The target was a head-tail adaptor protein from Actinomycetes, with this sequence: MSLNQLLTQPLSVQTMGAPTKDAYGDEIPGGLGTPFVVLGFLEQKASVEFQADRDTTVSDWVAHMRVTRLSGATWIPTLIGHLDQITFQGQLFQVNGVPEHAYNPRLQAVSHLICKLVAISG

The starting design was a 77-residue minibinder: MSEKQKELLKKLIELIKGSPSFTEKQVEYIAEQLDTGKRSANAIAFKVATNMIDNGEESPEIEAIIAEIMEQIKKEQ

In silico complex, binder last:
């Protein structure tokens, strides 16, 4: 069994652009890039509740992603980083921290990417 | 979780009890996830599969059950 047989969910990724400035020197927040698909597997690890203050339950989500993605007819490296966004089945997530490159020493290769996610509620 | 998914997961749990890739505590944890409904069938199958891949274990019986669980979820989408 290969890991690619498990990483089959179409995750829609949008990279977060760097902030820019308008004509008056005021900062414009970075925008989201064009969505691209990475095949992966999204799971909720645990629900963490901080609730003295009546707000929301903090969810601890993880996306496991293939190290390559299809761009047209070409496979290219999956580039995803802190603050990038993932959409799956209508739910929106933001990458929390630098993604891990899961190295498998038996295979002597990076097997997949692991992104810690925060669910973004409106 | 469907009754079919529950039956597949119970079969999977019995098979991993005999696997060198899983400790008794890991098997108990996985069984608890099934009993409580804390994780989906897909997530449980993924955890079993990745643990086998990380240990280099291959089992056609376990792989067939994992594939069936993953295919069942795909049909329900």
């Amino acid at each position: 069994m290969s890991l690619n047989q498990l990483l089959t969910q179409p995750l829609s990724v949008q990279t977060m652009g760097a902030p820019t400035k308008d004509a008056y020197g005021d900062e414009i927040p970075g925008g989201l890039g064009t969505p691209f698909v990475v095949l992966g597997f999204l799971e909720q690890k645990a629900s963490v509740e901080f609730q003295a203050d009546r707000d929301t339950t903090v969810s601890d989500w993880v996306a496991h992603m293939r190290v390559t993605r299809l761009s047209g007819a070409t496979w290219i490296p999956t580039l995803i980083g802190h603050l990038d966004q993932i959409t799956f089945q209508g739910q929106l997530f933001q990458v929390n921290g630098v993604p891990e490159h899961a190295y498998n020493p038996r295979l002597q290769a990076v097997s997949h990417l692991i992104c810690k996610l925060v669910a973004i509620s409106g | 979780m469907s009754e079919k998914q529950k039956e597949l997961l119970k079969k999977l749990i019995e098979l991993i009890k005999g696997s060198p890739s899983f400790t008794e505590k890991q098997v108990e944890y996985i069984a608890e996830q099934l009993d409580t409904g804390k994780r989906s069938a897909n997530a449980i199958a993924f955890k079993v599969a990745t643990n086998m891949i990380d240990n280099g274990e291959e089992s056609p019986e376990i792989e067939a059950i994992i594939a069936e669980i993953m295919e069942q979820i795909k049909k329900e989408q």

The site centred on a hydrophobic patch formed by target Leu3, Leu6, Leu7 and Phe41, together with His64. The binder's third helix presented Asn42, Phe46, Ala49 and Ile53 to this patch. Binder Arg39, in a loop, formed a salt bridge with target Glu43, while Glu63 and Ile66 of the fourth helix met target Met1. All structures and binding outcomes were computed rather than measured.

## Trial 1: Phe46Ser

The Phe46Ser variant was assessed against the starting design, and its predicted binding was worse. Binder Phe46 had rested against target Leu6, Leu7, Phe41 and His64, whereas the variant could not be placed reliably. Small, polar serine probably left this patch uncovered.

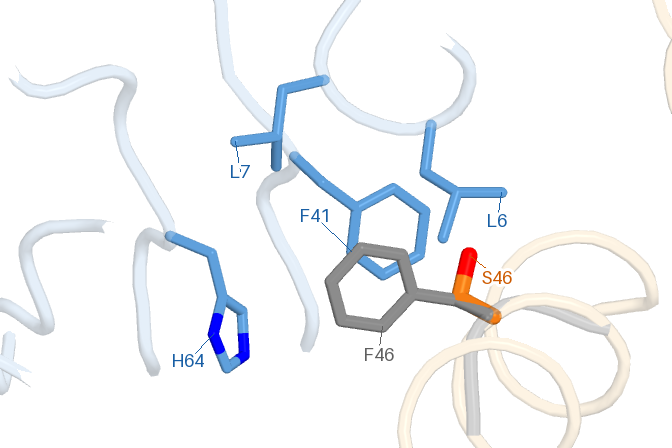
Phe46Ser laid onto the earlier pose beside target Leu6, Leu7, Phe41 and His64, with the old side chain gray, the new one orange and target residues blue. These views use one predicted model apiece and draw its polar contacts as dashes; the text goes by what most predictions agree on, which may be fewer bonds.

## Trial 2: Phe46Ile and Glu63Lys

According to the prediction, Phe46Ile with Glu63Lys made the binder worse at holding the target. No dependable complex emerged. Isoleucine is hydrophobic but may lack the reach of phenylalanine, and lysine replaced a glutamate that had hydrogen-bonded to the backbone of target Met1. Either edit could have been responsible.

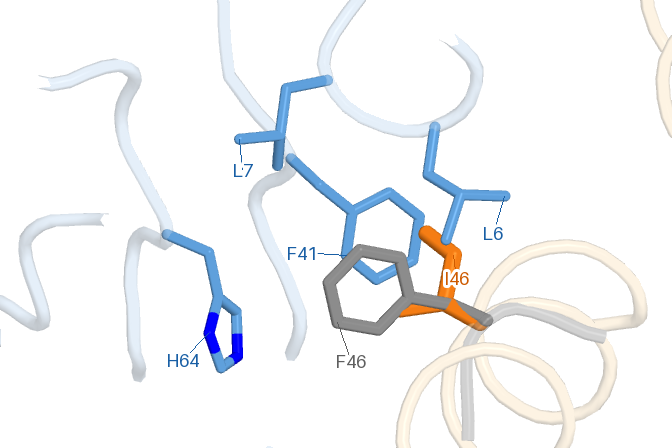
Phe46Ile laid onto the earlier pose, with target Leu6, Leu7, Phe41 and His64.

## Trial 3: Met70Ile

The binder bearing Met70Ile performed like the running best in the prediction and was not kept. In the fourth helix, methionine had made no consistent contact, while isoleucine lay against target Gln5 and Leu6. The binder also shifted, gaining hydrogen bonds to the backbone of target Gln44 and Leu6 but losing one to Arg106, so the changes may have cancelled.

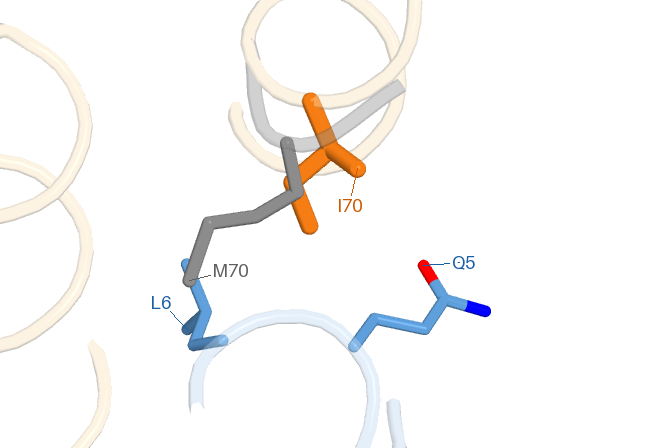
Met70Ile near target Gln5 and Leu6, with the old binder laid onto the new pose.

## Trial 4: Ala43Glu and Glu63Lys

Relative to the running best, Ala43Glu with Glu63Lys seemed to disfavor formation of the modelled complex. Binder Ala43, in the third helix, had grazed target Phe41 and Glu43, and the variant's placement was uncertain. The new glutamate may have repelled target Glu43, but its effect could not be separated from that of Glu63Lys.

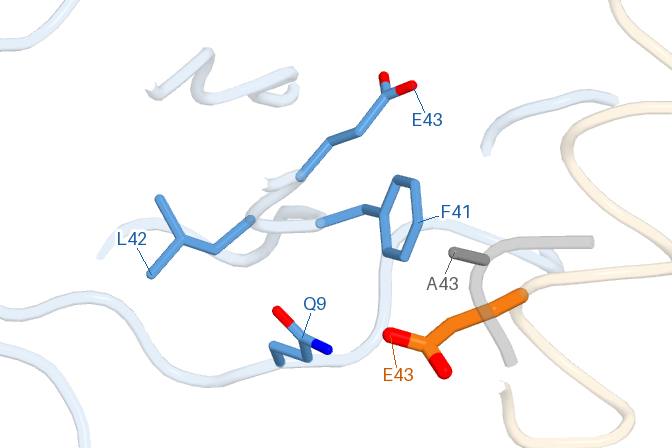
Ala43Glu with target Gln9, Phe41, Leu42 and Glu43.

## Trial 5: Ala43Phe and Glu63Met

The variant combining Ala43Phe and Glu63Met was compared with the running best, and its computed binding was judged worse. Both edits added hydrophobic side chains, near target Phe41 and Met1 respectively, and the second removed a hydrogen-bonding carboxylate. Without a reliable pose the cause remained unclear, and the starting design stayed the running best.

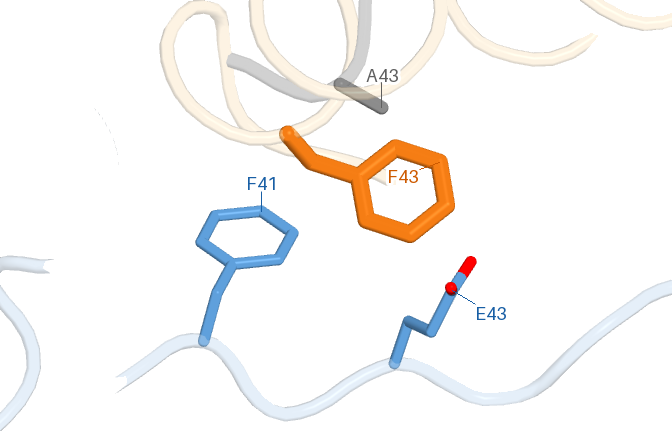
Ala43Phe with target Phe41 and Glu43.

## Trial 6: Asp54Tyr

Asp54Tyr was predicted to make the binder better at holding the target, and it was carried forward. The aspartate, in the third helix, had only brushed target Asn104 and Arg106, whereas tyrosine settled against Pro105. Elsewhere, packing was gained at target Phe41, His112 and Leu3, although hydrogen bonds to Arg106 and Met1 disappeared. An uncharged, more hydrophobic side chain probably suited this edge of the site.

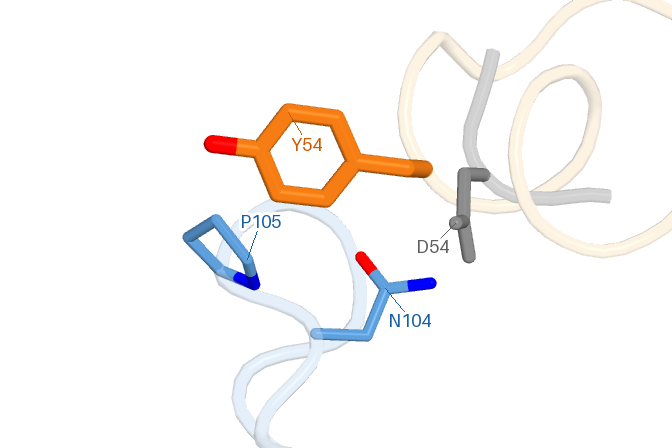
Asp54Tyr with target Asn104 and Pro105.

## Trial 7: Ala43Trp

The binder bearing Ala43Trp matched the running best in predicted binding, so alanine stayed. Tryptophan kept the contact with target Phe41 and hydrogen-bonded to Glu43. The pose shifted, and binder Lys47 replaced Arg39 in the salt bridge to target Glu43. Bulk thus appeared tolerable here, with no net benefit.

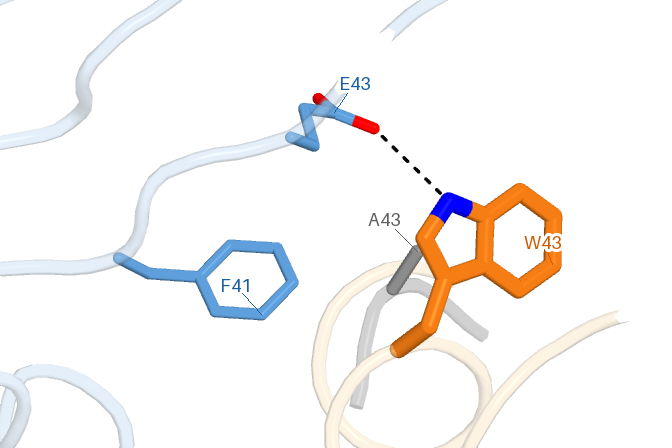
Ala43Trp with target Phe41 and Glu43.

## Trial 8: Phe46His

Compared with the running best, Phe46His was predicted to disfavor complex formation strongly. Phenylalanine had by now been surrounded by target Leu3, Leu6, Leu7, Phe41, His64 and His112, and histidine gave no trustworthy arrangement. Since histidine is aromatic but polar, a ring alone seemed insufficient for this largely nonpolar pocket.

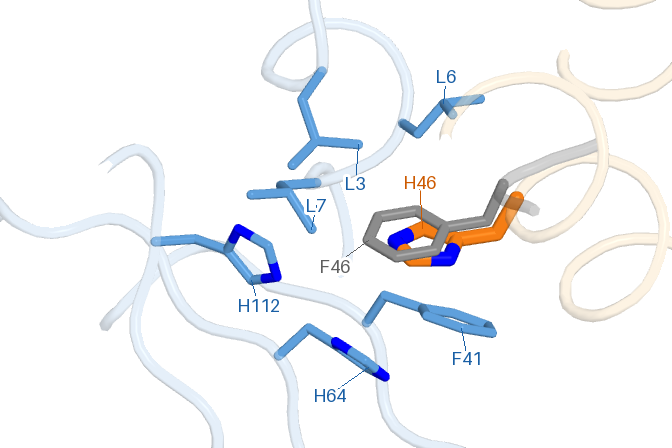
Phe46His with target Leu3, Leu6, Leu7, Phe41, His64 and His112.

## Trial 9: Arg39Lys and Ile62Leu

The variant with Arg39Lys and Ile62Leu was weighed against the running best, and its predicted binding was far worse. Binder Arg39 had paired with target Glu43, while Ile62 of the fourth helix had scarcely reached target Met1. The variant could not be positioned with confidence. Lysine keeps the charge but lacks arginine's reach and branched hydrogen-bonding group, a plausible cause, although neither edit was tested alone.

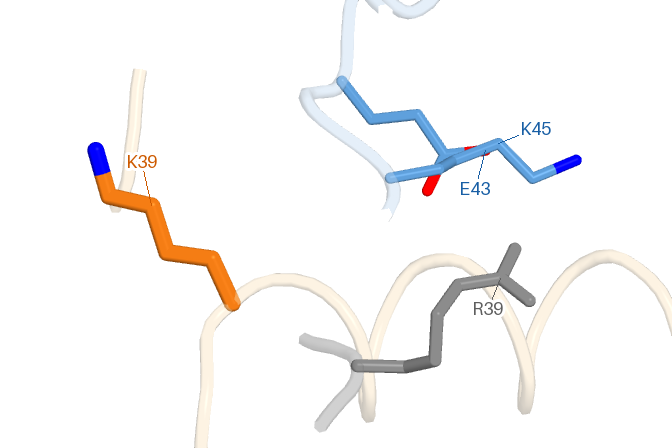
Arg39Lys laid onto the earlier pose, with target Glu43 and Lys45.

## Trial 10: Ala67Gly

According to the prediction, Ala67Gly made the binder no better or worse at holding the target, and it was not retained. Both residues only skimmed target Gln5 from the fourth helix, suggesting that the methyl group mattered little. Elsewhere, binder Ile53 and Glu58 engaged target Asn104 and Arg106 respectively, while binder Tyr54 lost its packing against target Pro105.

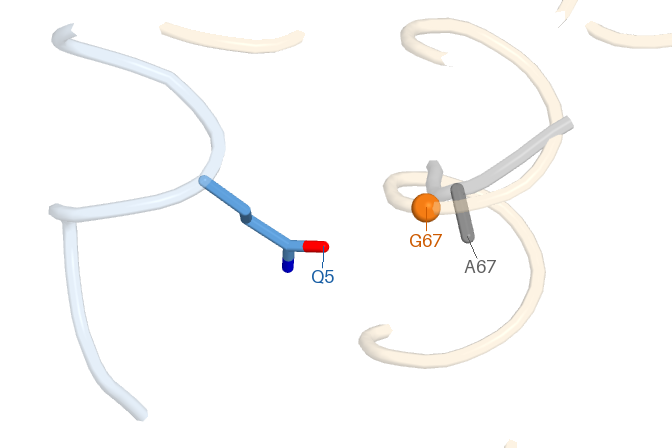
Ala67Gly with target Gln5.

## Trial 11: Asn42His and Ala45Val

The binder bearing Asn42His and Ala45Val outperformed the running best in the prediction and replaced it. Histidine preserved asparagine's contact with target Phe41 and added a hydrogen bond to the backbone of Leu6. A helical turn away, valine pressed against target Leu6, which alanine had hardly reached. Binder Glu58 also gained a salt bridge to target Arg106. A closer fit around Leu6 may have helped, but neither edit could be credited alone.

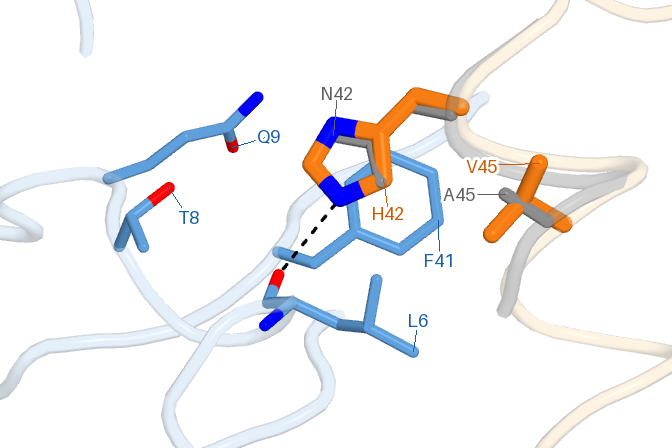
Asn42His and Ala45Val with target Leu6, Thr8, Gln9 and Phe41.

## Trial 12: His42Gln

Relative to the new running best, His42Gln seemed to disfavor formation of the predicted complex. Glutamine retained both the hydrogen bond to the backbone of target Leu6 and the contact with Phe41, so the contacts did not explain the loss. The more rigid histidine ring may have held these interactions better.

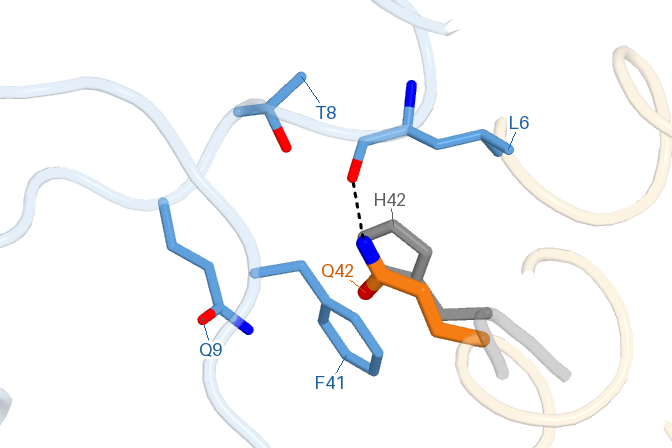
His42Gln with target Leu6, Thr8, Gln9 and Phe41.

## Trial 13: Ala49Pro

The Ala49Pro variant was set against the running best, and its computed binding was judged far worse. Proline made closer contact than alanine with target Met1, Leu3 and Leu6, but binder Ala43 and Thr50 lost their packing against target Phe41 and Leu3. Proline cannot donate a backbone hydrogen bond and probably distorted the third helix.

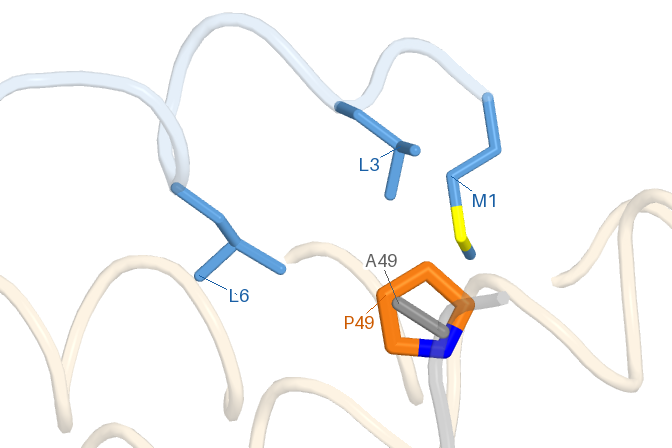
Ala49Pro with target Met1, Leu3 and Leu6.

## Trial 14: Tyr54Leu

Tyr54Leu left the binder's predicted hold on the target about the same, and tyrosine was kept. At this stage both side chains made only glancing contact with target Pro105. This suggested that the earlier gain came from replacing aspartate with something more hydrophobic and did not require a ring.

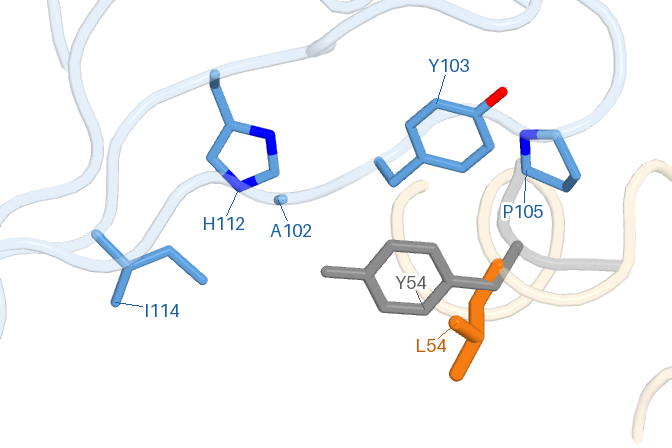
Tyr54Leu with target Ala102, Tyr103, Pro105, His112 and Ile114.

## Trial 15: Ile66Val

The binder bearing Ile66Val was predicted to perform like the running best and was not adopted. Isoleucine had leaned on target Met1, whereas the shorter valine lightly brushed Gln5 and Leu6. That contact from the fourth helix apparently contributed little.

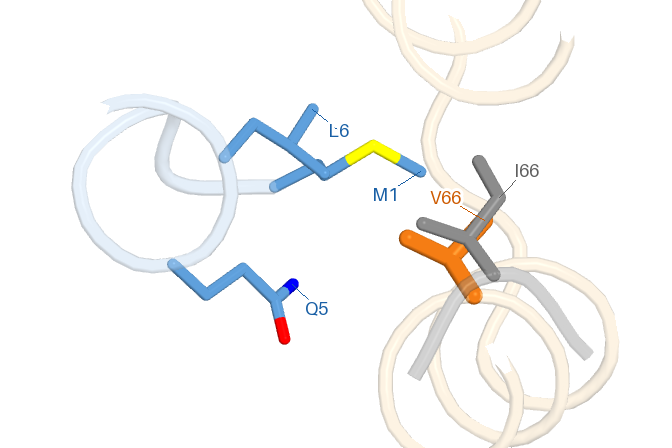
Ile66Val with target Met1, Gln5 and Leu6.

## Trial 16: Phe46Met

Relative to the running best, Phe46Met seemed to favor formation of the modelled complex, and it was carried forward. Methionine touched the same target residues as phenylalanine: Leu6, Leu7, Phe41, His64 and His112. Further along the helix, binder Ile53 reached target Ser111 and binder Tyr54 hydrogen-bonded to target Glu100. A long, flexible, nonpolar side chain may have filled the pocket while letting the helix settle more closely.

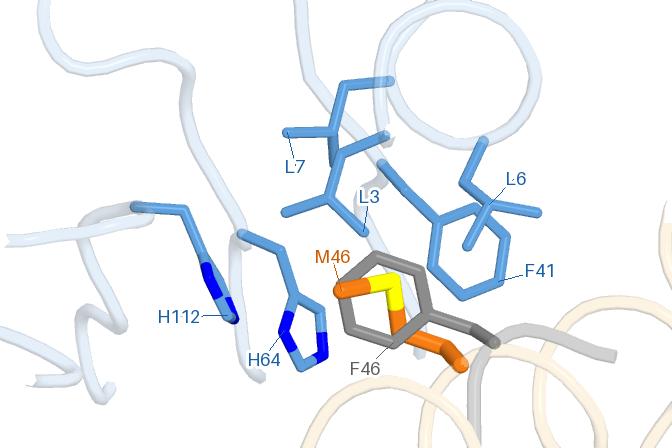
Phe46Met with target Leu3, Leu6, Leu7, Phe41, His64 and His112.

## Trial 17: Met1Ser and Ile53Gln

The variant with Met1Ser and Ile53Gln was assessed against the running best, and its predicted binding was worse. The binder's first residue had no lasting target contact in either form. Glutamine kept isoleucine's packing against target Leu3 and Asn104 and formed hydrogen bonds to Asn104 and Ser111. However, binder Met46 and Tyr54 lost their packing against target His112 and Ala102 respectively.

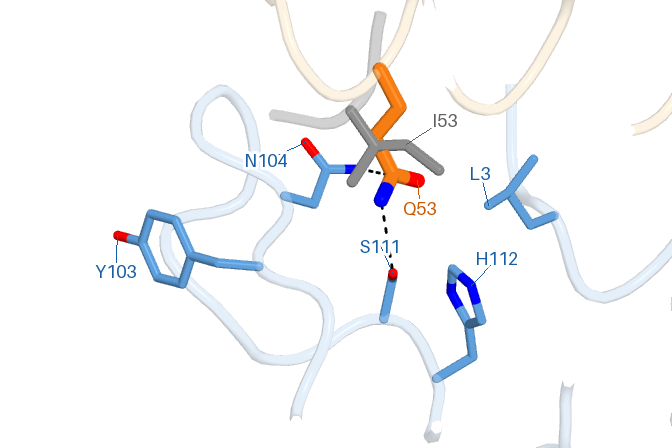
Ile53Gln with target Leu3, Tyr103, Asn104, Ser111 and His112.

## Trial 18: Ile53Gln

According to the prediction, Ile53Gln alone made the binder worse at holding the target. The same contact changes recurred, and binder Tyr54 also lost its hydrogen bond to target Glu100. Met1Ser was therefore not needed for a decline. Glutamine's new hydrogen bonds probably failed to repay the cost of burying a polar group and disturbing neighbouring contacts.

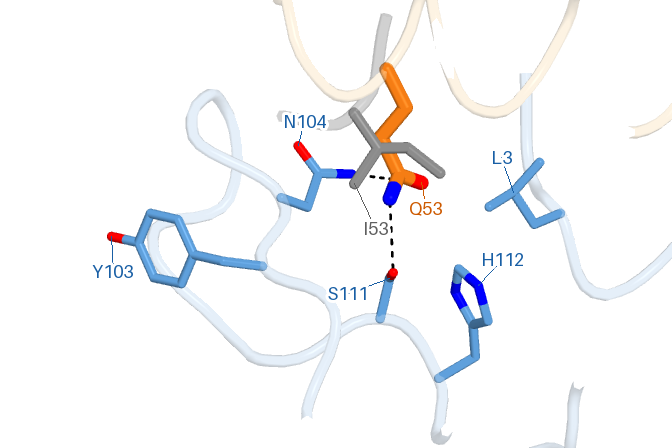
Ile53Gln beside target Leu3, Asn104, Ser111 and their neighbours.

## Trial 19: Ala43Lys

The binder bearing Ala43Lys fell far below the running best in predicted binding. Alanine had sat against target Phe41, but lysine found no stable partner. The salt bridge from binder Arg39 to target Glu43 was lost, as were contacts with target His112 and Glu100. Because tryptophan had been tolerated here, a positive charge near binder Arg39 was a likelier cause than size.

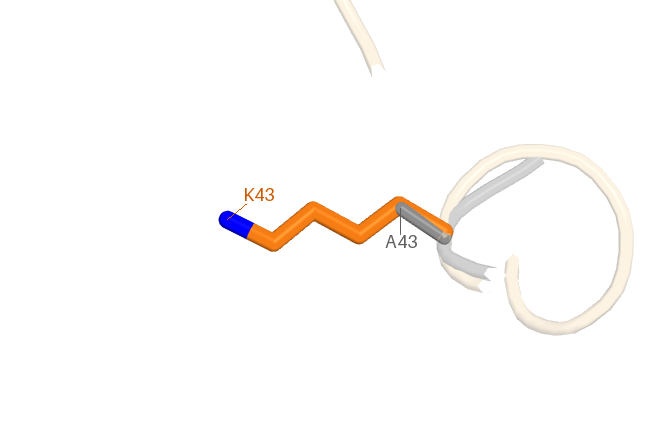
Ala43Lys with the old binder laid onto the new pose and no target residue close enough to be drawn.

## The final design and the target's preferences

The best design overall came from trial 16 and carried Asn42His, Ala45Val, Phe46Met and Asp54Tyr. It was predicted to bind far better than the starting design, and its interface was modelled with confidence.

Final sequence: MSEKQKELLKKLIELIKGSPSFTEKQVEYIAEQLDTGKRSAHAIVMKVATNMIYNGEESPEIEAIIAEIMEQIKKEQ

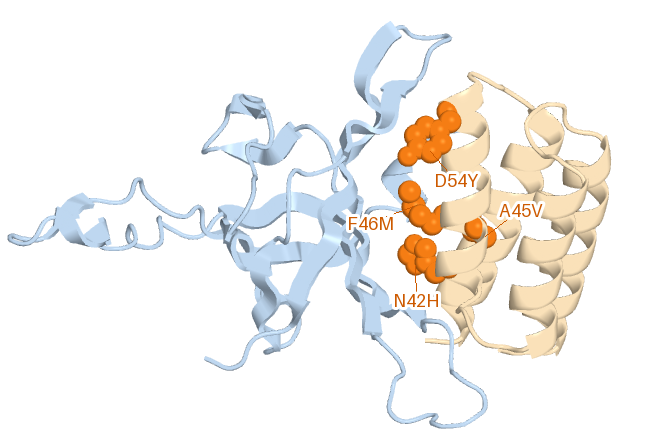
The whole final complex, with the target pale blue, the binder pale orange and side chains that differ from the start as orange spheres.

The predictions favored an unbroken third helix covering the target's hydrophobic patch. At its centre, binder position 46 called for a sizeable nonpolar side chain, with methionine ahead of phenylalanine. Histidine at 42 and valine at 45 were favored as a pair around target Leu6 and Phe41, and alanine sufficed at 43. Position 53 preferred nonpolar isoleucine against target Leu3, while position 54 preferred tyrosine to aspartate, with leucine comparable when tested.

Salt bridges flanked this core, from binder Arg39 to target Glu43 and from binder Glu58 to target Arg106, although neither binder residue was edited in isolation. Single edits at binder positions 66, 67 and 70 made little difference, and Glu63 was only changed in pairs that fared worse. The predictions argued against serine or histidine at 46, glutamine at 42 or 53, lysine at 43 and proline at 49, even where the new side chain added contacts.